# Charge and Packing at the Surface of a WxL Domain Protein

How does a small protein hold on to a surface rich in loops and charged side chains? Water already solvates those charges well, so a binder must repay the cost of displacing it with hydrogen bonds, ion pairs and close packing. Our target, a WxL domain-containing protein from Enterococcus, poses this problem to a 94-residue minibinder.

Target sequence: MKISKAVLKAITLSSVLVLGGTYASAAEQNQANPSEATTPLQGNLGLSENGGYDPNPPSDLNEKTGIKNSYFGISYVPRTFDFGITKLQDSIKEQTITTTNKNGKTFNVGVKDKRREDTQTWSLNVRHSINVDNGYQGVELKVPLVGDVKRNMNDGDTPFEADDLTEQVKKNNQNEVNKSENEHLMVTSEDQTIMYTNGGQFVNGVYDLQLGDVGLQIPDPSRVPDQTFKGNVTWTLTNTPMKQHYLTKEIRNLFKDGNCTTLKTDIRCQDVEAA

Starting binder: GEEITLLLKYEPEKKGNRVAVIRKVGEKEESVEFVADKKVLEKQGDEIKEALKELIGLSDDQADRFLQVLRENYNKKDSKEVLEALAKILAEAQ

Predicted starting complex, target first:
Amino acid sequence: MKISKAVLKAITLSSVLVLGGTYASAAEQNQANPSEATTPLQGNLGLSENGGYDPNPPSDLNEKTGIKNSYFGISYVPRTFDFGITKLQDSIKEQTITTTNKNGKTFNVGVKDKRREDTQTWSLNVRHSINVDNGYQGVELKVPLVGDVKRNMNDGDTPFEADDLTEQVKKNNQNEVNKSENEHLMVTSEDQTIMYTNGGQFVNGVYDLQLGDVGLQIPDPSRVPDQTFKGNVTWTLTNTPMKQHYLTKEIRNLFKDGNCTTLKTDIRCQDVEAA
Amino acid sequence: GEEITLLLKYEPEKKGNRVAVIRKVGEKEESVEFVADKKVLEKQGDEIKEALKELIGLSDDQADRFLQVLRENYNKKDSKEVLEALAKILAEAQ
């Protein structure tokens, strides 16, 4: 707002002649009249119909959802979680079985948001629908969350490369998009948030969360009969703010062995420490 | 008084320097942090530029020069020369 006072200063020259009462008559001989003119403009701005940015997932364990013309949606999810053949323990102790189909590749989930709206927030939620015979309830999925949420910068026209996943630009030690838990998420039959936007951050891209081997947790395997089980994992993306969880980390610790300088009216780090 | 701290650390596994700019006024700190690898500098350069302009008031020209130094040195392991070049640009903004 630097220019509003300059405009007012031009007007105040006219107000100095209060006693005369007719400032307009005296000034008109030496001023442009009209001194201003306007030309209207108008147009349409629309987003690209192709949605533009549709990157390939990090591995072929993950499948695109086919959102070709959408600017906001789930971009890709794991194709399947396969737990193989399970021998249930005769025990009241919890049994955990891990996926067998990851095989050194990665499970990933991607969300695209290219709507160019800095006030819009979203959450990605996940639940399971695993049915176990005899009405047994309480099976959960332990989903490891590997690293932070990253940007997928693959252009969708070339094969995925490892450097296509980039760290987000952080403002005030906050990502644009956060995972919901540090290490793992417990997925139940009710929606659990796995990834969400920070409010007030400008979000524009595809955001990737890597998953580890998924654990099927059976709290009391002695109550589960021998069976083949099936189910689904359902991913749901909504336009609602989620409860924010602020995790702070001292930024300077990341640079312990690096280089620094501090500018305080031409004062540098080494100059300050000389005292 | 206002302090601006510039931090660089080369990260070999990222093939680029981690960069942070921290603005401190009294007890209040604000920051921008990113990894200056080749892909980030190609695809997120405008985002970084706008974040730096908002944080420390760089002009468009100063922000462009800041990014250009990073682009010319994106995989340079000795970050001291890069730090000095960036610090010179930041000093001009003060």
């Amino acid at each position: 707002m630097k220019i509003s006072k300059a405009v007012l200063k031009a007007i105040t020259l006219s107000s100095v002649l209060v006693l005369g009462g007719t400032y307009a008559s005296a000034a008109e001989q030496n001023q442009a009249n009209p001194s201003e003119a306007t030309t209207p403009l108008q147009g349409n701005l629309g987003l690209s119909e192709n949605g533009g940015y549709d990157p390939n997932p990090p591995s072929d364990l993950n499948e695109k959802t086919g959102i070709k013309n959408s600017y906001f949606g789930i971009s890709y999810v794991p194709r399947t979680f396969d737990f193989g053949i399970t021998k249930l323990q005769d025990s009241i102790k919890e049994q955990t079985i891990t996926t067998t189909n990851k095989n050194g590749k990665t499970f990933n989930v991607g969300v695209k948001d290219k709507r160019r709206e800095d006030t819009q927030t979203w959450s990605l939620n996940v639940r399971h629908s695993i049915n176990v015979d005899n009405g047994y309830q309480g099976v959960e999925l332990k989903v490891p969350l590997v690293g932070d949420v990253k940007r997928n910068m693959n252009d969708g026209d070339t094969p995925f490369e490892a450097d296509d996943l980039t760290e987000q630009v952080k403002k005030n030690n906050q990502n644009e998009v956060n995972k919901s838990e540090n290490e793992h998420l417990m997925v139940t039959s009710e929606d659990q948030t796995i990834m969400y936007t920070n409010g007030g951050q400008f979000v524009n891209g595809v955001y990737d969360l890597q998953l580890g081997d998924v654990g099927l947790q059976i709290p009391d395997p002695s109550r589960v009969p021998d069976q083949t089980f099936k189910g689904n994992v359902t991913w749901t993306l909504t336009n609602t703010p989620m409860k924010q969880h602020y995790l702070t980390k001292e930024i300077r610790n990341l640079f312990k062995d690096g280089n620094c300088t501090t500018l305080k009216t031409d004062i540098r780090c080494q100059d300050v420490e000389a005292a | 008084g206002e302090e601006i701290t510039l931090l660089l650390k080369y990260e070999p596994e990222k093939k680029g320097n981690r960069v942070a700019v921290i603005r401190k006024v009294g007890e209040k700190e604000e920051s921008v942090e990113f990894v200056a690898d080749k892909k980030v500098l190609e695809k997120q350069g405008d985002e970084i530029k706008e974040a730096l302009k908002e944080l420390i008031g760089l002009s468009d020209d100063q922000a462009d020069r800041f990014l250009q130094v990073l682009r010319e040195n994106y995989n340079k392991k000795d970050s001291k020369e890069v730090l000095e070049a960036l610090a010179k640009i930041l000093a001009e903004a003060q």

Every structure and outcome here is a computed prediction, and none has been confirmed by experiment.

In the starting model, the binder's first strand pairs with the target backbone around N259 to L263, and its third strand pairs with target K170 and N172. Its second strand lies against target F255, and its first helix meets target M153 and T166. We compare each mutant with the reference, the best design so far, beginning with this starting binder.

## The paired strands and the first helix

Problem: Can you tell me how binding shifts, if at all, with the E33R mutant?

Solution: Predicted binding shifts sharply downward. Binder E33, on the third strand, makes a backbone hydrogen bond with target K170 and rests against it. With arginine, the binder cannot be placed reliably. The backbone groups are still available, so a plausible cause is the new positive charge beside a lysine.

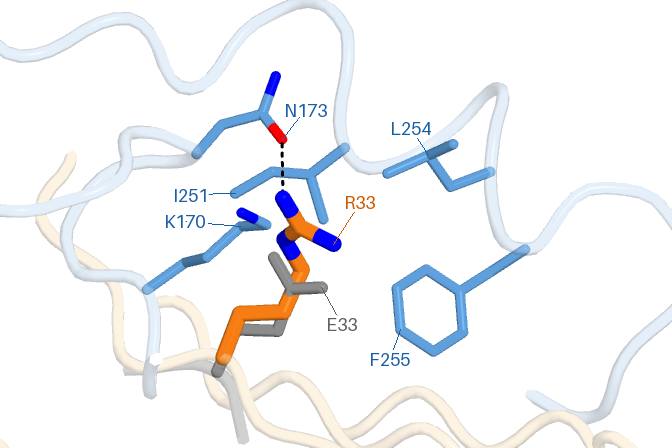
E33R, with the old side chain in gray, the new one in orange, and target K170, N173, I251, L254 and F255 in blue. The close-ups each come from a single predicted structure, whose polar contacts are dashed; some don't hold up in repeat predictions, and the text doesn't count them.

Problem: Does L6T compromise recognition of the target?

Solution: Yes, predicted recognition is compromised. Binder L6, on the first strand, leans on target T261 and shares a backbone hydrogen bond with it. The mutant has no dependable binding position. Threonine generally suits strands, but it may be too short and polar to replace leucine's packing.

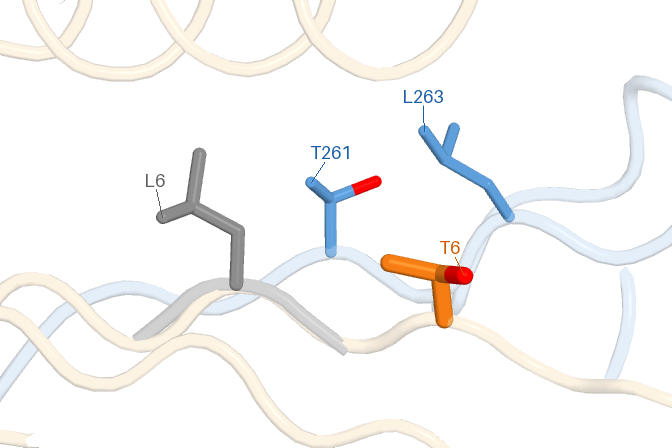
L6T, laid onto the reference pose, with target T261 and L263.

Problem: Is E54R expected to be affinity-enhancing or affinity-reducing?

Solution: It is expected to be strongly reducing. Binder E54, on the first helix, forms a salt bridge with target K171, and after the swap the modelled complex becomes uncertain. Reversing the charge probably turns an attraction into a repulsion.

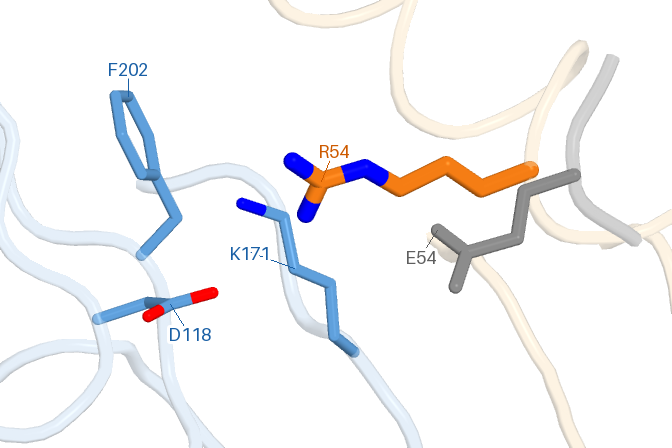
E54R with target D118, K171 and F202.

Problem: How does binding shift, if at all, with V32E?

Solution: It shifts far downward in the prediction. Binder V32, on the third strand, only grazes target K170 and V169, yet the mutant finds no convincing fit. Such slight contacts do not explain the loss, though glutamate may support the strand less well than valine does.

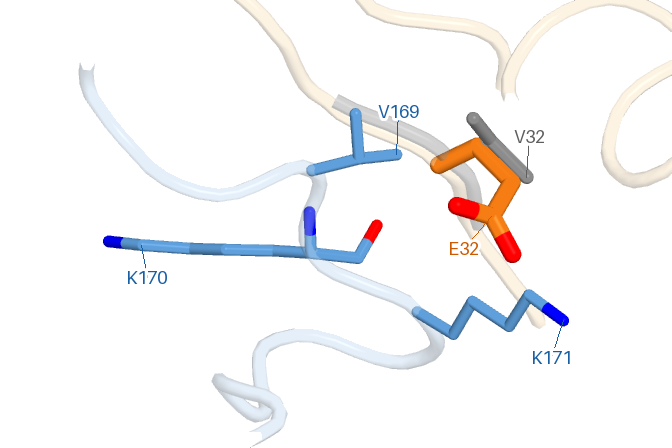
V32E, laid onto the reference pose, with target V169, K170 and K171.

Problem: Does E33M compromise recognition of the target?

Solution: Yes, modelled recognition is badly compromised. Where glutamate sits against target K170, methionine leaves the binder without a settled position. Methionine is neutral, so added positive charge cannot account for both mutants at this site. What they share is the loss of the carboxylate, which suggests that the acid itself matters.

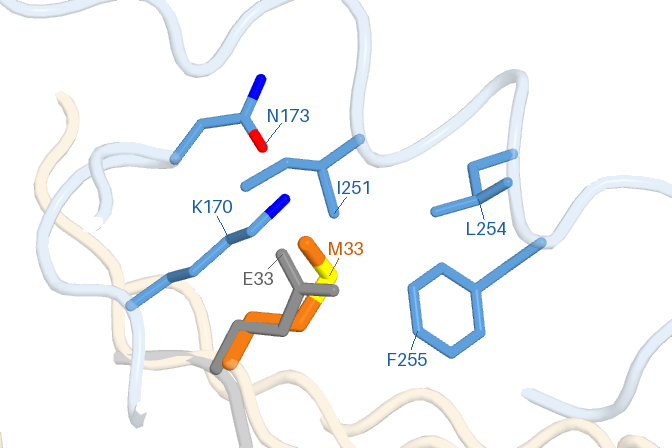
E33M with target K170, N173, I251, L254 and F255.

Problem: Should we expect Q44L to enhance affinity or reduce it?

Solution: It is expected to enhance affinity, and this mutant becomes the reference. Binder Q44, on the first helix, touches target M153 and hydrogen-bonds to target T166. Leucine keeps the methionine contact and gives up the hydrogen bond, while binder L6 loses its packing against target T261. A nonpolar side chain probably suits methionine better, and an exposed hydrogen bond may be worth little when water can replace it.

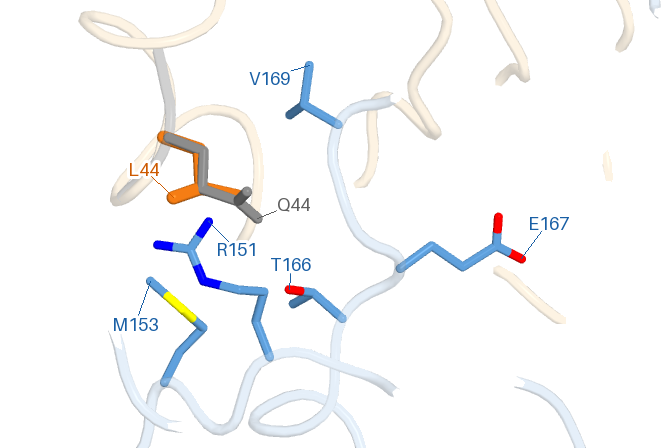
Q44L with target R151, M153, T166, E167 and V169.

## The binder's sheet and its flanking loops

Problem: With Q44L carried forward, which way does binding shift, if either, on adding E2K?

Solution: Computed binding shifts steeply downward. Binder E2, in the loop at the start of the chain, only brushes target K264, and the mutant cannot be positioned with confidence. Repulsion between two lysines is possible, but so faint a contact is a thin explanation.

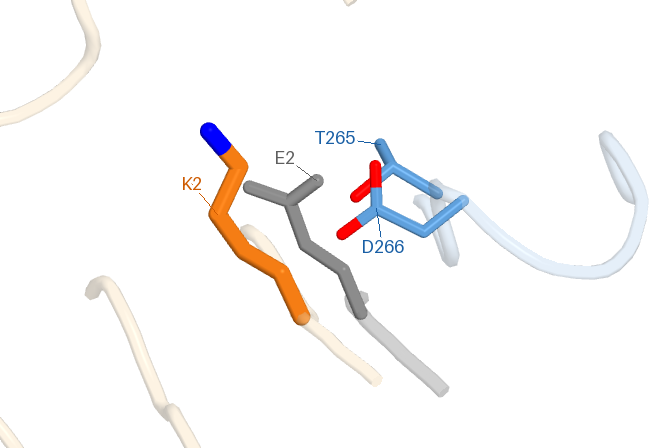
E2K with target T265 and D266.

Problem: Does V19Q compromise recognition?

Solution: Yes, it is predicted to do so severely. Binder V19, on the second strand, has only marginal contact with target F255, and glutamine yields no reliable complex. The contacts leave this unexplained, although valine may help the binder's own sheet hold its shape.

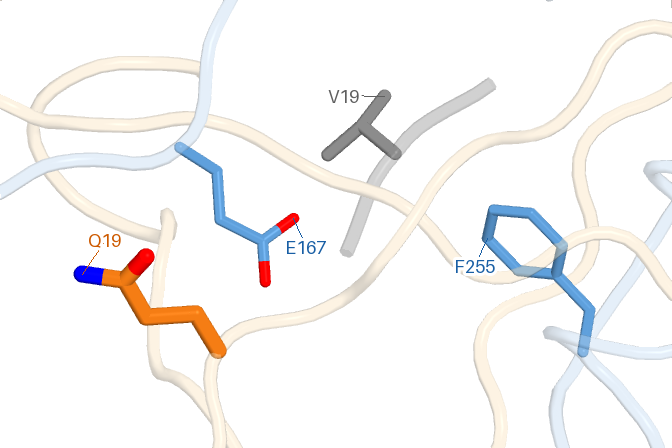
V19Q, laid onto the reference pose, with target E167 and F255.

Problem: Is K14S expected to be affinity-enhancing or affinity-reducing?

Solution: It is expected to be greatly reducing. Binder K14 reaches from a loop to form a salt bridge with target E167. With serine, the binder's placement is in doubt, presumably because this side chain has neither the charge nor the length to keep that pairing.

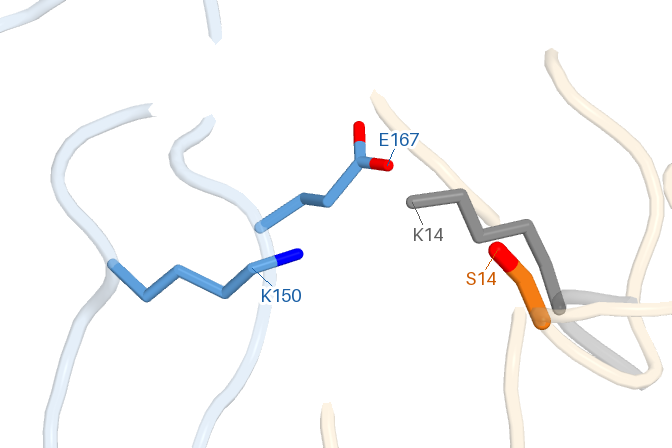
K14S with target K150 and E167.

Problem: Can you say how binding shifts, if at all, with R18Y?

Solution: The predicted shift is large and downward. Binder R18, on the second strand, also pairs with target E167, and it lies against target L254 and F255. Tyrosine gives no trustworthy arrangement. A ring might suit those two nonpolar neighbours, but it apparently cannot make up for the lost ion pair.

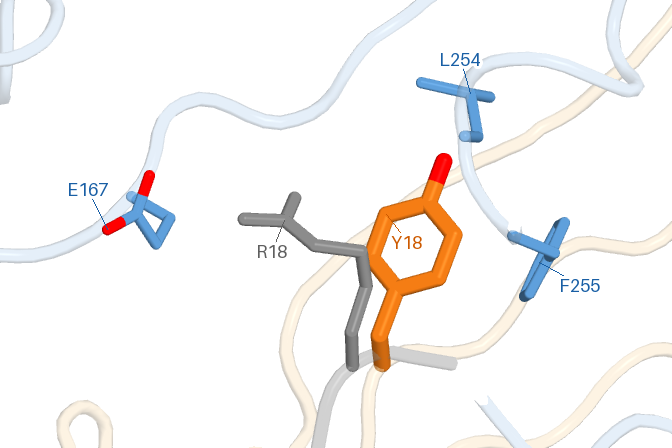
R18Y with target E167, L254 and F255.

Problem: Does E29T compromise recognition of the target?

Solution: Yes, predicted recognition suffers greatly. Binder E29, on the third strand, forms a salt bridge with target R252, whereas threonine makes no lasting contact. Binder I22 also loses touch with target R252, and binder E33 with target I251. In this reference, the bridge seems to support the packing around it.

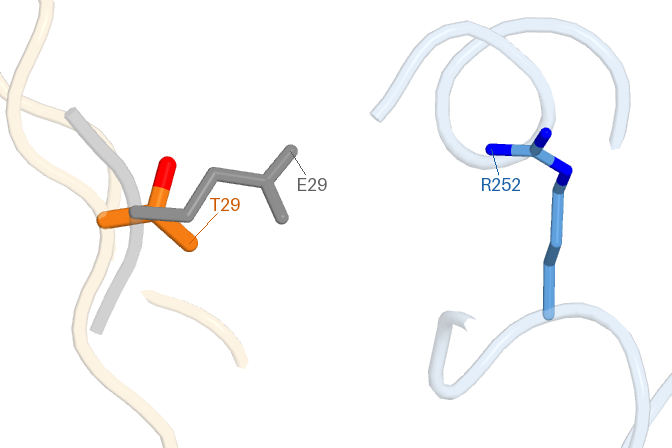
E29T with target R252.

## Around the target's methionine and acidic patch

Problem: Would you expect K43F to raise affinity or lower it?

Solution: It is expected to lower affinity. Binder K43, on the first helix, rests on target M153, and so does phenylalanine, so the contacts do not reveal the cause. The flexible lysine may fit better, or its charge may suit the acids nearby. Greater hydrophobicity beside this methionine is no guarantee of a gain.

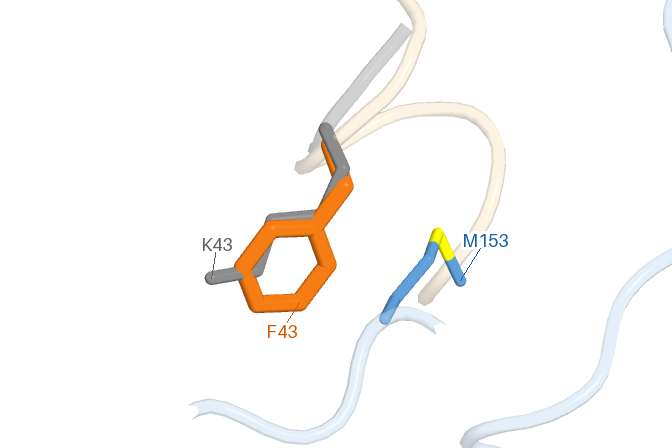
K43F with target M153.

Problem: How does binding shift, if at all, with D37R?

Solution: Predicted binding shifts sharply upward, and Q44L+D37R becomes the reference. Binder D37, in the loop before the first helix, scarcely reaches target T166. Arginine hydrogen-bonds to the backbone of target D163 and L165 and lies against D163. A long, positive hydrogen-bond donor plausibly suits this acidic stretch much better than a short acid does.

The changes extend beyond the swap. Binder K39 gains a salt bridge with target E161, binder V40 meets target M153, and binder L55 meets target K171. Binder E11 no longer sits close to the like charge of target E167. In exchange, binder R18 leaves target L254, and the bridge from binder E29 to target R252 disappears, so a contact that seems important in one design can be absent from a better one.

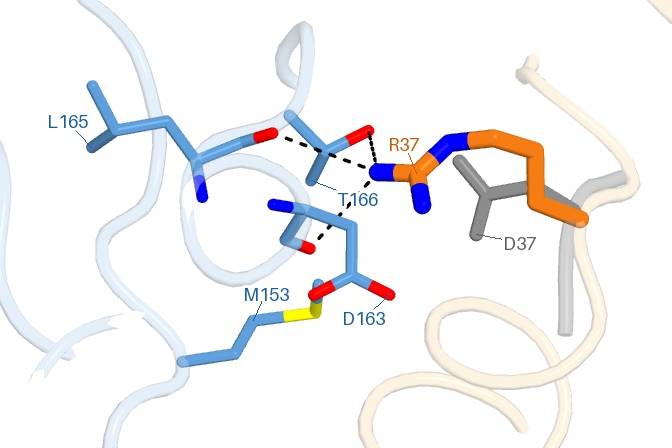
D37R, with the previous binder laid onto the new pose, beside target M153, D163, L165 and T166.

Problem: With both swaps in place, does K39M compromise recognition?

Solution: Yes, computed recognition is heavily compromised. Binder K39, on the first helix, forms salt bridges with target E161, D163 and D164 while pressing against M153 and D163. The mutant has no well-defined place on the target. Methionine is similar to lysine in length but uncharged, which points to charge as the key property.

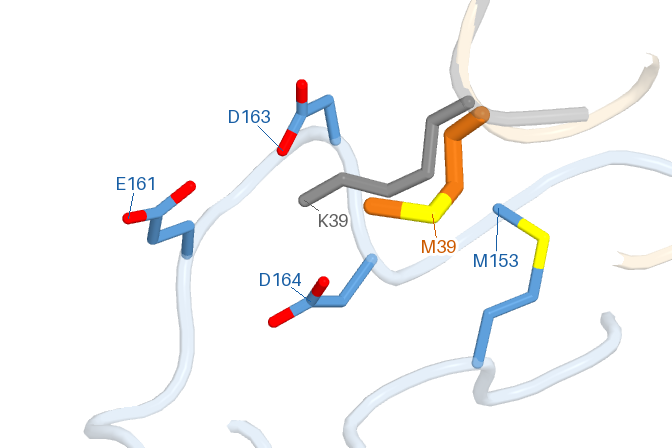
K39M, laid onto the reference pose, with target M153, E161, D163 and D164.

Problem: Is F34Y expected to be affinity-enhancing or affinity-reducing?

Solution: It is expected to be strongly reducing. Binder F34, on the third strand, sits against target V169. With tyrosine, the binder shifts position and the ring keeps no consistent target contact. The only addition is a hydroxyl, which may be too bulky or too polar for this spot.

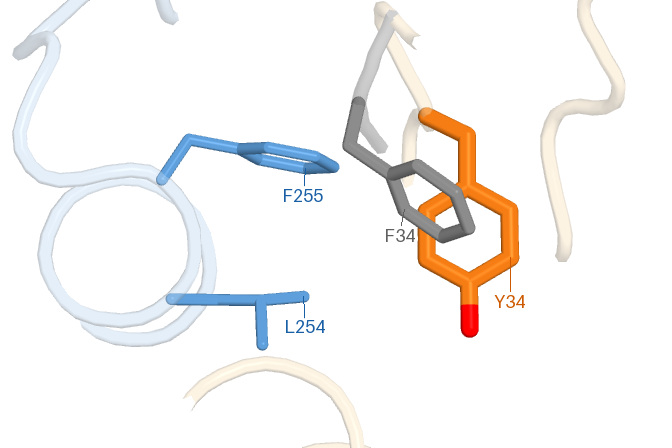
F34Y, with the reference binder laid onto the new pose, beside target L254 and F255.

Problem: Can you tell me how binding shifts, if at all, with K39Y?

Solution: It is predicted to shift far downward. Binder K39's ion pairs with target E161, D163 and D164 give way to an unresolved complex. Tyrosine can pack and donate a hydrogen bond, but like methionine it is neutral, which strengthens the inference that this patch needs a positive partner.

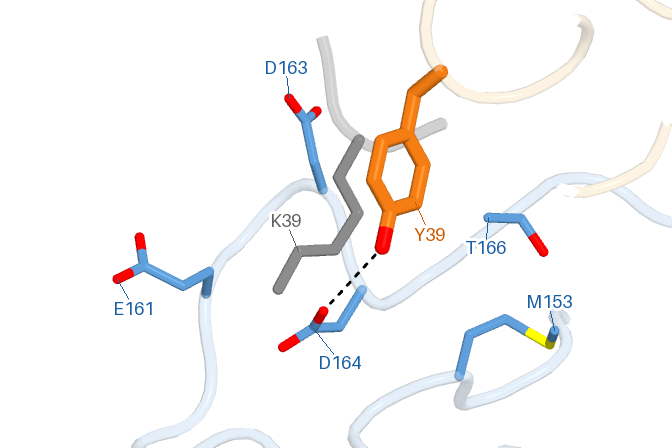
K39Y with target M153, E161, D163, D164 and T166.

## The interface as a whole

The best design is Q44L+D37R, which has a confidently modelled interface and is predicted to bind far better than the starting binder.

Final sequence: GEEITLLLKYEPEKKGNRVAVIRKVGEKEESVEFVARKKVLEKLGDEIKEALKELIGLSDDQADRFLQVLRENYNKKDSKEVLEALAKILAEAQ

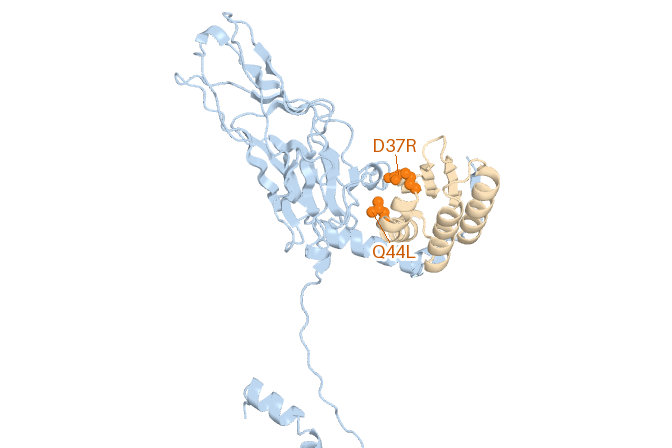
The final complex, with the target in pale blue, the binder in pale orange, and the Q44L and D37R side chains as orange spheres.

What does this target want from a binder? The predictions favor positive side chains facing its acidic stretch: binder R37 at the backbone of target D163 and L165, binder K39 among target E161, D163 and D164, and binder R18 at target E167. Basic residues call for the opposite charge, with binder E47 bridging target R151 and K171, and binder E33 beside target K170. The backbones of binder S31 and E33 pair the third strand with target N172 and K170.

Nonpolar packing fills the space between these charges. Binder V40, L44 and the lysine chains at 39 and 43 surround target M153, binder F34 and I48 cover target V169, and binder L55 lies along target K171. Here the predictions favor leucine over glutamine at 44, lysine over phenylalanine at 43, and phenylalanine over tyrosine at 34.

They also favor keeping binder E2, L6, K14, V19, E29, V32 and E54, although these were tested on earlier references and are not among the final design's main contacts. On this computed evidence, avoid neutralizing or reversing a paired charge, and avoid making nonpolar strand residues more polar, even where they hardly reach the target.